Nanobody designs against catechol 2,3-dioxygenase

Target, catechol 2,3-dioxygenase from Actinomycetes: MKLHHVQISMPAGAEDEARRFYGDALGLREVQKPPSLVGRGGCWFRAYDGDVIVAEIHLGVDSPFRPANKAHPGLVCESLDELEAVAERIERGTYEVSWAERDTFEGYARFHARDGFGNRIEVMTPTE

Starting nanobody, numbered sequentially along the chain: EVQLVESGGGLVQAGGSLRLSCVASGIDISGHLMAWYRQPPGNERDWVATINKYGTRYADSVKGRFTVSRDNAKNTLYLQMNSLEPEDTATYYCWDAESQIWGQGTLVTVSS

Backbone model:
């Protein structure tokens, strides 16, 4: 089996803030929700390798909303240069980036960030 | 022990203003990601505003009327609420991301 998507909770009516983080800062491409689900709120994002979907995140409205304590998706990028570029773009968007765990996962370099609601995102790349 | 205590809620007429306080103890909130949420009676908890070390973010429904701020010397988070509407009636909670602690809430009632 393969992972199709990860759902992350968001507050009602905050789709533009979600787009600023997951679209603009993190660099994922927003995709249209199926018409049957549009009335629920939220927004969907994909990463591509060429034409292939390689990651998909669903921001879904949850009530009551609270950010998860530990749960978060981990995304892989192609190189340390890309990892640093993504981190810089997130910081320019005025979102926190933490390098505190950069070297604590053997075989990877990584950072953690938080979206505008307090949800965590991990971004990583293999090291030699 | 980490605690967040909200205060400043009360009854106010539409068009009025209130300022909420969230006093932290057991942690230093300087630079923390913190947020205000609200839960209208019989409804779900909604995001209101977030502050981090860079600045602030607001839900569309409160932008231009509400302002979040922080006084690091007093270890206190504030929510200034202006031009209040009956739809702003809710229990307001503060939340700190690093400690994962919620306050107990303060009730705001806006009458027409």
């Amino acid at each position: 089996m393969k992972l199709h998507h990860v759902q992350i909770s968001m507050p009602a009516g905050a789709e533009d803030e979600a787009r600023r983080f997951y679209g603009d800062a993190l660099g994922l491409r927003e995709v249209q929700k199926p018409p049957s689900l549009v009335g629920r709120g939220g927004c969907w994002f994909r990463a591509y390798d060429g034409d292939v979907i390689v990651a998909e995140i669903h921001l879904g409205v949850d009530s009551p909303f609270r950010p998860a304590n530990k749960a978060h998706p981990g995304l892989v990028c192609e190189s340390l240069d890309e990892l640093e570029a993504v981190a810089e773009r997130i910081e320019r968007g005025t979102y926190e980036v933490s390098w505190a765990e950069r070297d604590t996962f053997e075989g990877y370099a990584r950072f953690h960030a938080r979206d505008g609601f307090g949800n965590r995102i991990e971004v990583m790349t293999p090291t030699e | 022990e980490v605690q967040l205590v909200e205060s400043g809620g009360g009854l106010v007429q539409a068009g009025g203003s209130l300022r909420l306080s969230c006093v932290a103890s057991g942690i230093d909130i300087s630079g923390h990601l913190m947020a205000w949420y609200r839960q209208p009676p019989g409804n779900e908890r909604d995001w209101v505003a977030t502050i981090n070390k860079y600045g602030t973010r607001y839900a569309d429904s409160v932008k231009g009327r509400f302002t979040v701020s922080r006084d690091n010397a007093k270890n206190t988070l504030y929510l200034q609420m202006n031009s209040l509407e009956p739809e702003d009636t809710a229990t307001y909670y503060c939340w700190d991301a690093e400690s994962q602690i919620w306050g107990q809430g303060t009730l705001v009632t806006v009458s027409s």

All structures and outcomes here are computed by a structure prediction model, and none is measured in a lab.

Design 1. The starting nanobody is the first baseline. Its CDR2 residue Arg57 forms a salt bridge with target Glu17, hydrogen-bonds to Gly93 and Thr94, and rests against Tyr95. What does R57L do? Prediction: The modelled interaction gets much stronger, and this becomes the baseline. Leu57 keeps only the Tyr95 contact, while binder Lys63 approaches the like-charged target Arg20. A compact hydrophobic group may suit this spot because burying a charge is costly.

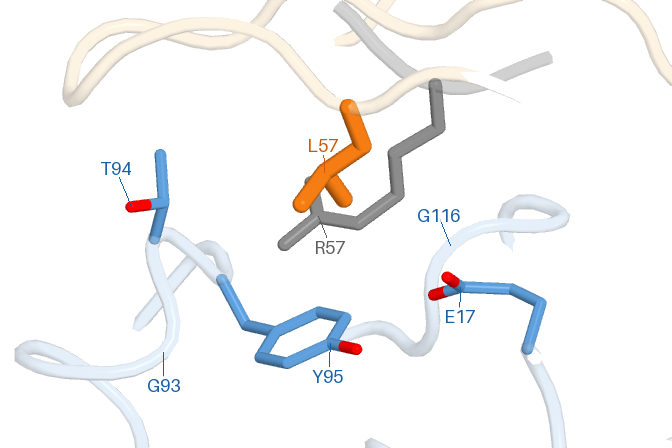
R57L beside target Glu17, Thr94 and Tyr95, with the old side chain gray, the new one orange and target residues blue. The close-ups each come from a single predicted structure, whose polar contacts are dashed; only those that persist from model to model count as bonds in the text.

Design 2. Leu57 now lies against target Tyr95. How does L57W compare? Prediction: It is far inferior by the score. The model cannot place the binder reliably, perhaps because the indole ring needs too much room.

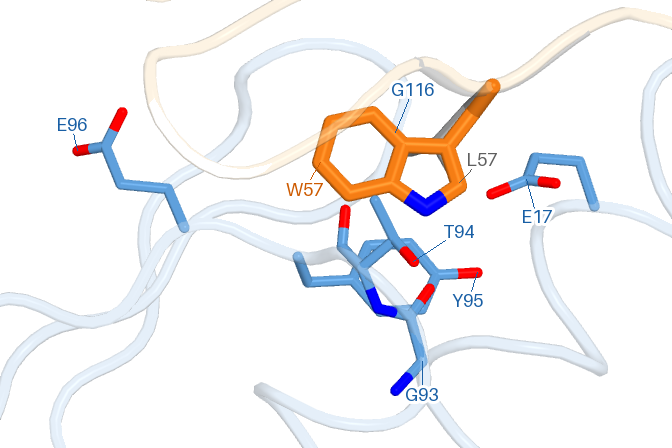
L57W laid onto the baseline pose, near target Glu17, Thr94 and Tyr95.

Design 3. Tyr54 in CDR2 contacts target Glu91, Tyr95 and Glu96, with hydrogen bonds to Glu91 and the Val97 backbone. What follows from Y54T? Prediction: The predicted effect is negative. Thr54 hydrogen-bonds to target Thr94, but the pose shifts. The framework picks up target Pro64 and Arg66, while contacts with Glu17, Phe65 and Arg114 are lost, which may explain the decline.

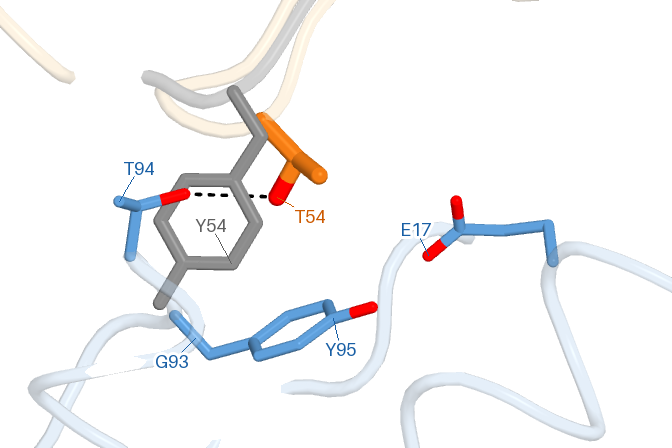
Y54T near target Thr94 and Tyr95, with the old binder laid onto the new pose.

Design 4. Ala97 in CDR3 touches target Arg114. What happens with A97W? Prediction: A large predicted loss, with no dependable binding pose. Tryptophan can stack on arginine, but a space occupied by a methyl group may not hold it.

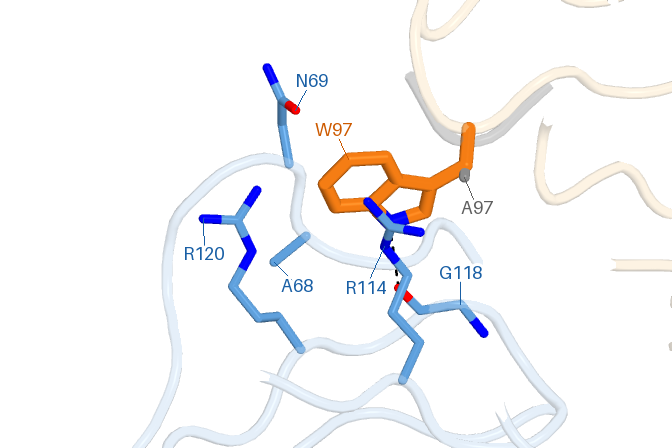
A97W near target Asn69, Arg114 and Arg120.

Design 5. Thr50 in CDR2 hydrogen-bonds to the backbone of target Gly116. What is the effect of T50H? Prediction: The change is predicted to diminish binding sharply, and the docking becomes uncertain. A ring probably fits poorly so close to the target's main chain.

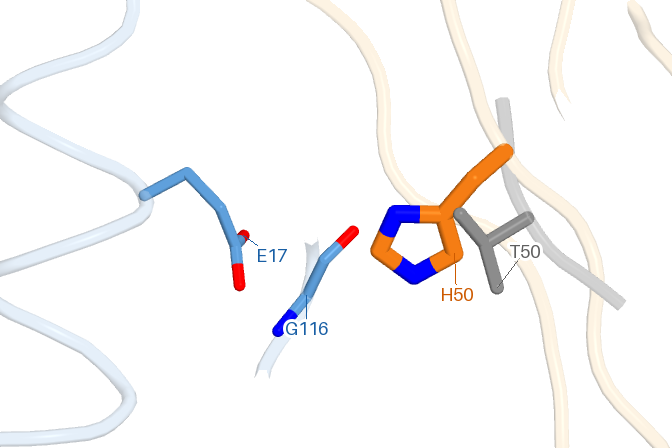
T50H near target Glu17 and Gly116.

Design 6. Thr56 in CDR2 only grazes target Thr94. How does T56G fare? Prediction: The modelled interaction gets weaker. Gly56 has no consistent target contact. So little is lost directly that added loop flexibility may be the cause.

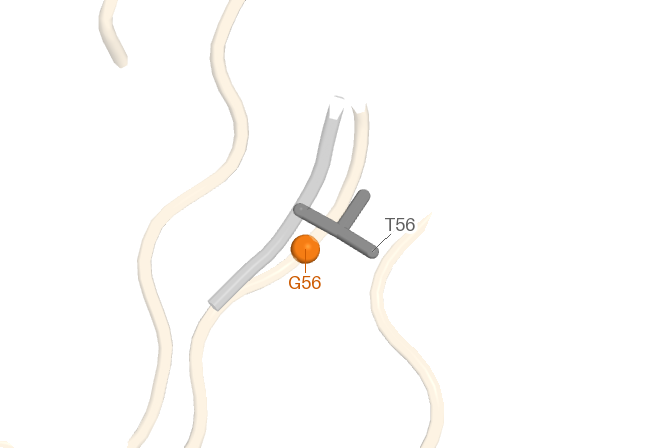
T56G, with no target residue close enough to draw.

Design 7. Trp95 in CDR3 sits against target Pro67 and Gly118. What does W95F bring? Prediction: A predicted gain, which joins Leu57 in the baseline. Phe95 keeps the Pro67 contact alone. Binder Glu98 gains a salt bridge with target Arg114, though it also nears the like-charged Glu96. The smaller ring may let CDR3 settle differently.

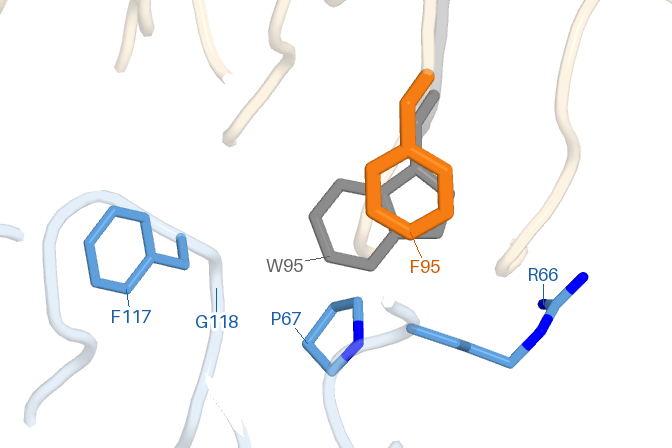
W95F near target Pro67, Phe117 and Gly118.

Design 8. Leu57 still leans on target Tyr95. What comes of L57Y? Prediction: The predicted effect is strongly negative, and no convincing pose emerges. Together with the tryptophan result, this suggests that large aromatic side chains do not fit here.

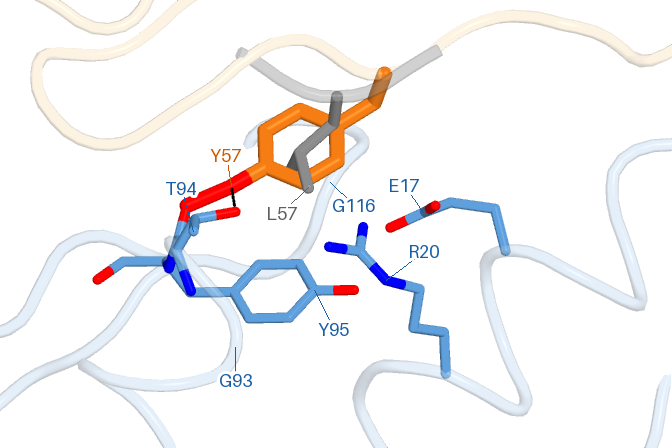
L57Y near target Glu17, Arg20 and Tyr95.

Design 9. Leu33 in CDR1 contacts target Arg114 and Gly118. How does L33Y compare? Prediction: It is much inferior by the score. Tyr33 keeps those neighbors, adds Phe117 and hydrogen-bonds to the target backbone from Asp115 through Gly118. These contacts do not explain the loss, and show that a longer set of bonds need not mean a better design.

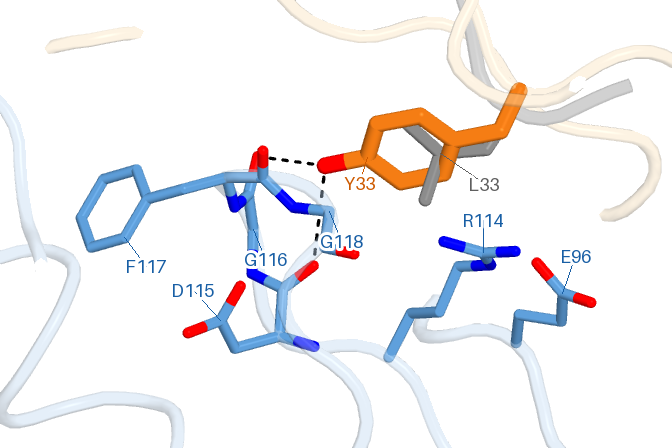
L33Y beside target Arg114 through Gly118.

Design 10. Binder Phe95 rests on target Pro67. What does F95Y do? Prediction: It is predicted to diminish binding. Tyr95 of the binder makes the same contact, so the cause is unclear. Its hydroxyl may lose water without finding a partner.

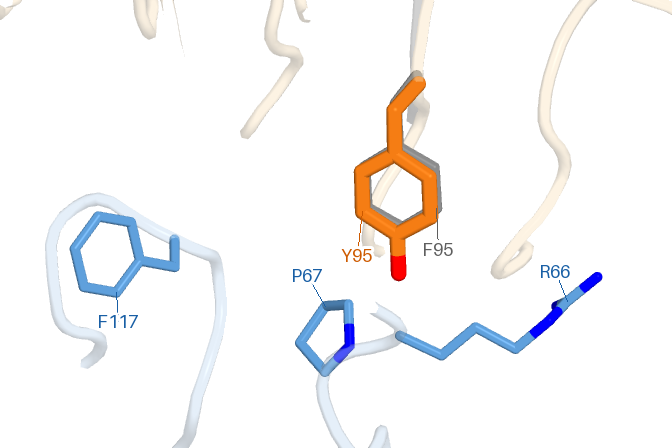
F95Y near target Arg66, Pro67 and Phe117.

Design 11. In the current baseline, Tyr54 touches target Glu96 and hydrogen-bonds to the Val97 backbone. What happens with Y54S? Prediction: The change is predicted to boost binding greatly and is carried forward. Ser54 touches target Thr94 and hydrogen-bonds to the Tyr95 backbone. Binder Asn52 now reaches target Glu96, and the close approach of binder Glu98 to that acid disappears. Serine may let CDR2 nestle closer. Threonine's loss could reflect its branching, but it was tested on an earlier baseline.

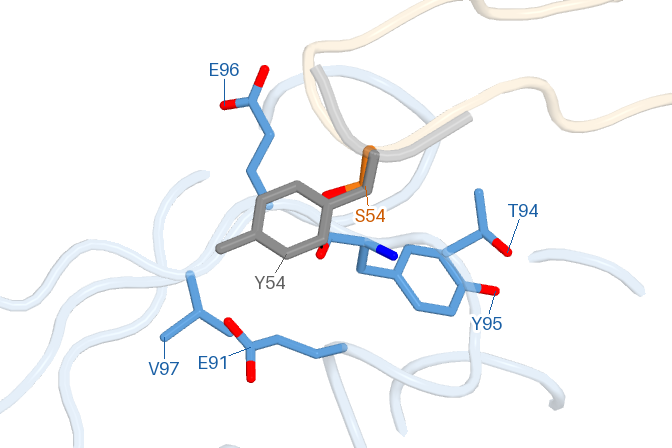
Y54S near target Thr94, Tyr95, Glu96 and Val97.

Design 12. Asn52 in CDR2 hydrogen-bonds to the backbone of target Thr94 and touches Glu96. What is the effect of N52H? Prediction: The modelled interaction gets much weaker. His52 keeps the hydrogen bond but lies against Tyr95 instead of Glu96. Binder Ser54 loses its contacts and Glu98 its salt bridge, suggesting that the ring pushes its surroundings out of place.

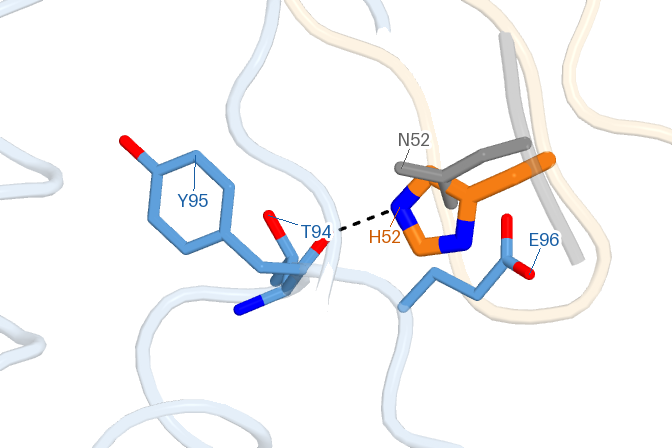
N52H near target Thr94, Tyr95 and Glu96.

Design 13. Glu98 in CDR3 forms a salt bridge with target Arg114. How does E98W fare? Prediction: A steep predicted loss, leaving the binder's placement unresolved. The charge pair goes and bulk arrives, and either could be responsible.

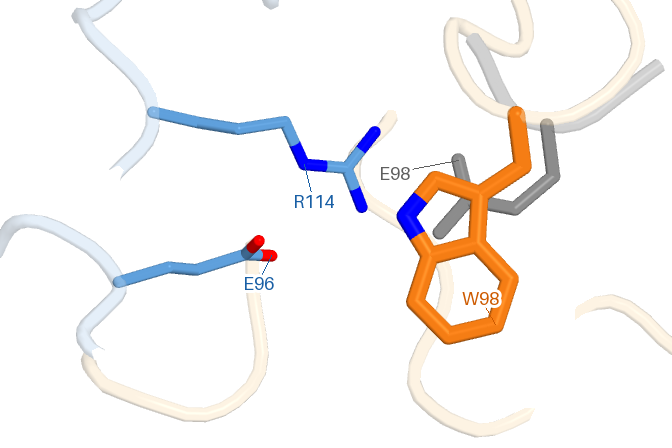
E98W laid onto the baseline pose, near target Glu96 and Arg114.

Design 14. With Ser54 and Phe95 in the binder, Leu57 still touches target Tyr95. What follows from L57R? Prediction: It is far inferior by the score. Arg57 regains the Glu17 salt bridge and hydrogen-bonds to target Gly93, Thr94 and Tyr95, but lies near the positive Arg20. Framework contacts at Tyr37 and Glu44 also rearrange. As design 1 suggested, accommodating this long, charged side chain seems to cost more than its bonds return.

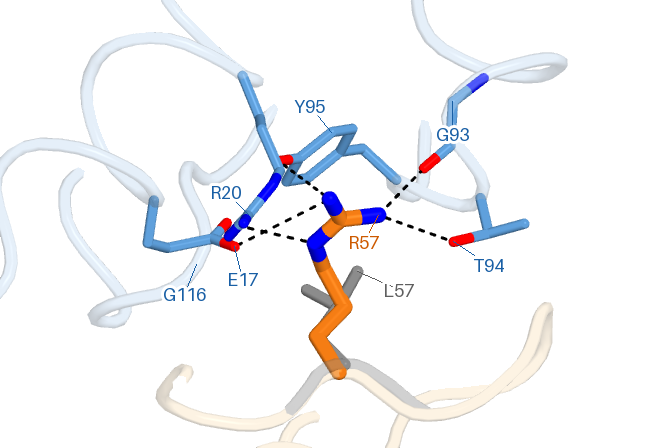
L57R near target Glu17, Arg20, Thr94 and Tyr95.

Design 15. Thr56 makes only glancing contact with target Thr94. What does T56P bring? Prediction: The predicted effect is heavily negative. Pro56 grazes the same residue, but the binder loses contacts elsewhere: Glu44 with target Ser63, Asn52 with Glu96, and Glu98 with Arg114. Since glycine also fares worse, this position probably matters through loop shape.

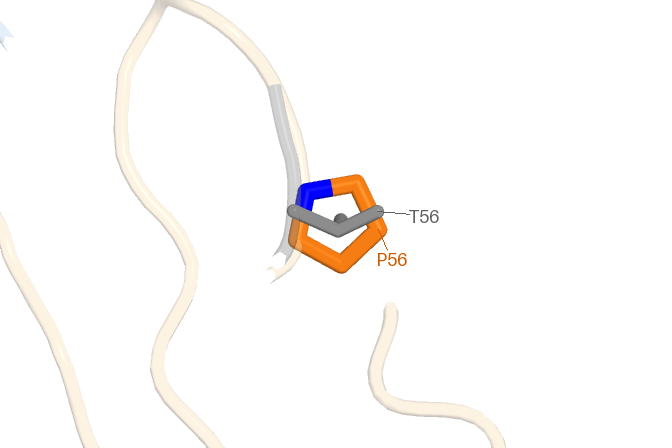
T56P, with no target residue near enough to show.

Design 16. Thr50 retains its hydrogen bond to the backbone of target Gly116. What comes of T50D? Prediction: Binding is predicted to diminish greatly, and the model finds no trustworthy pose. Aspartate may bury a charge here, and it cannot normally donate a hydrogen bond as threonine can. With the histidine result, this points to a need for a small, neutral side chain.

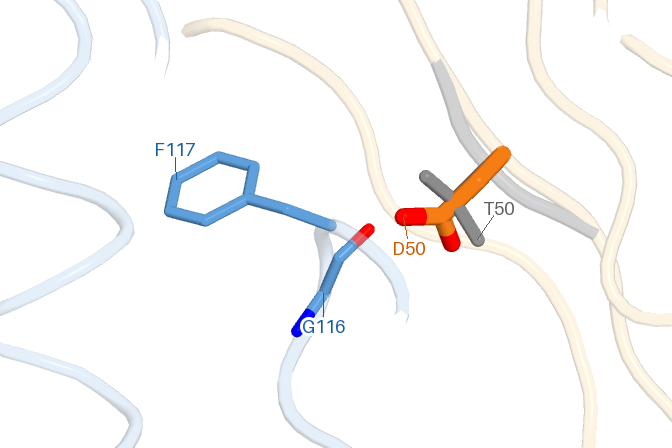
T50D laid onto the baseline pose, near target Gly116 and Phe117.

Design 17. Asn52 contacts target Glu96 and the Thr94 backbone. What does N52R do? Prediction: The modelled interaction gets far weaker, with no settled pose. Arginine could in principle pair with Glu96, but like histidine it may be too large for this site.

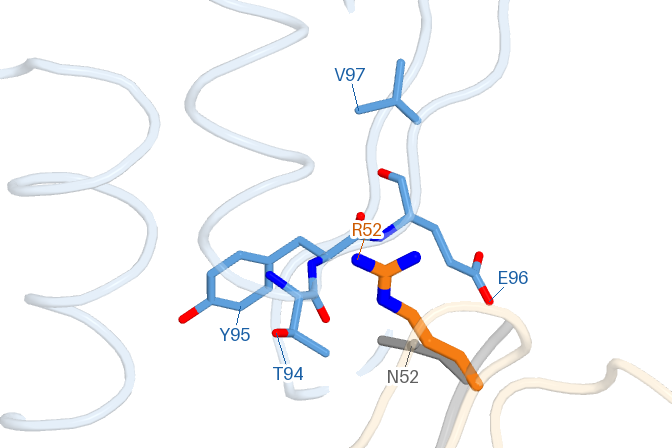
N52R laid onto the baseline pose, near target Thr94, Tyr95 and Glu96.

The best overall is design 11, which carries R57L, W95F and Y54S. It is far superior to the start by the score, and its interface is predicted with confidence.

Final sequence: EVQLVESGGGLVQAGGSLRLSCVASGIDISGHLMAWYRQPPGNERDWVATINKSGTLYADSVKGRFTVSRDNAKNTLYLQMNSLEPEDTATYYCFDAESQIWGQGTLVTVSS

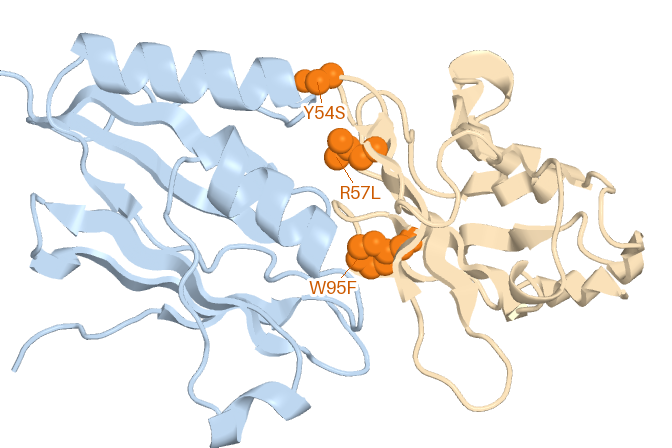
The final complex, with the target pale blue, the binder pale orange and side chains that differ from the start as orange spheres.

Against this target, the predictions favor compact side chains, and each retained change makes a residue smaller. Facing target Thr94 to Glu96, they favor leucine at binder position 57, serine at 54 and asparagine at 52, with Thr56 probably supporting the loop. Along target Arg114 to Gly118, they favor hydrophobic Leu33, a small hydrogen-bonding Thr50, a small residue at 97 and acidic Glu98 to pair with Arg114. Over target Pro67, phenylalanine is preferred at binder position 95.

Other modelled contacts come from positions that were never varied. Binder Tyr37 and Trp47 together cover target Pro11, Glu17, Phe65 and Phe117, Glu44 bonds to Ser63, Asp60 pairs with Arg20, and Gln100 meets Arg66 and Pro67.

The predictions disfavor arginine or large aromatics at binder position 57, bulkier residues at 33, 50, 52, 97 and 98, aspartate at 50, tyrosine at 95, and glycine or proline at 56. Fit appears to count for more than extra hydrogen bonds.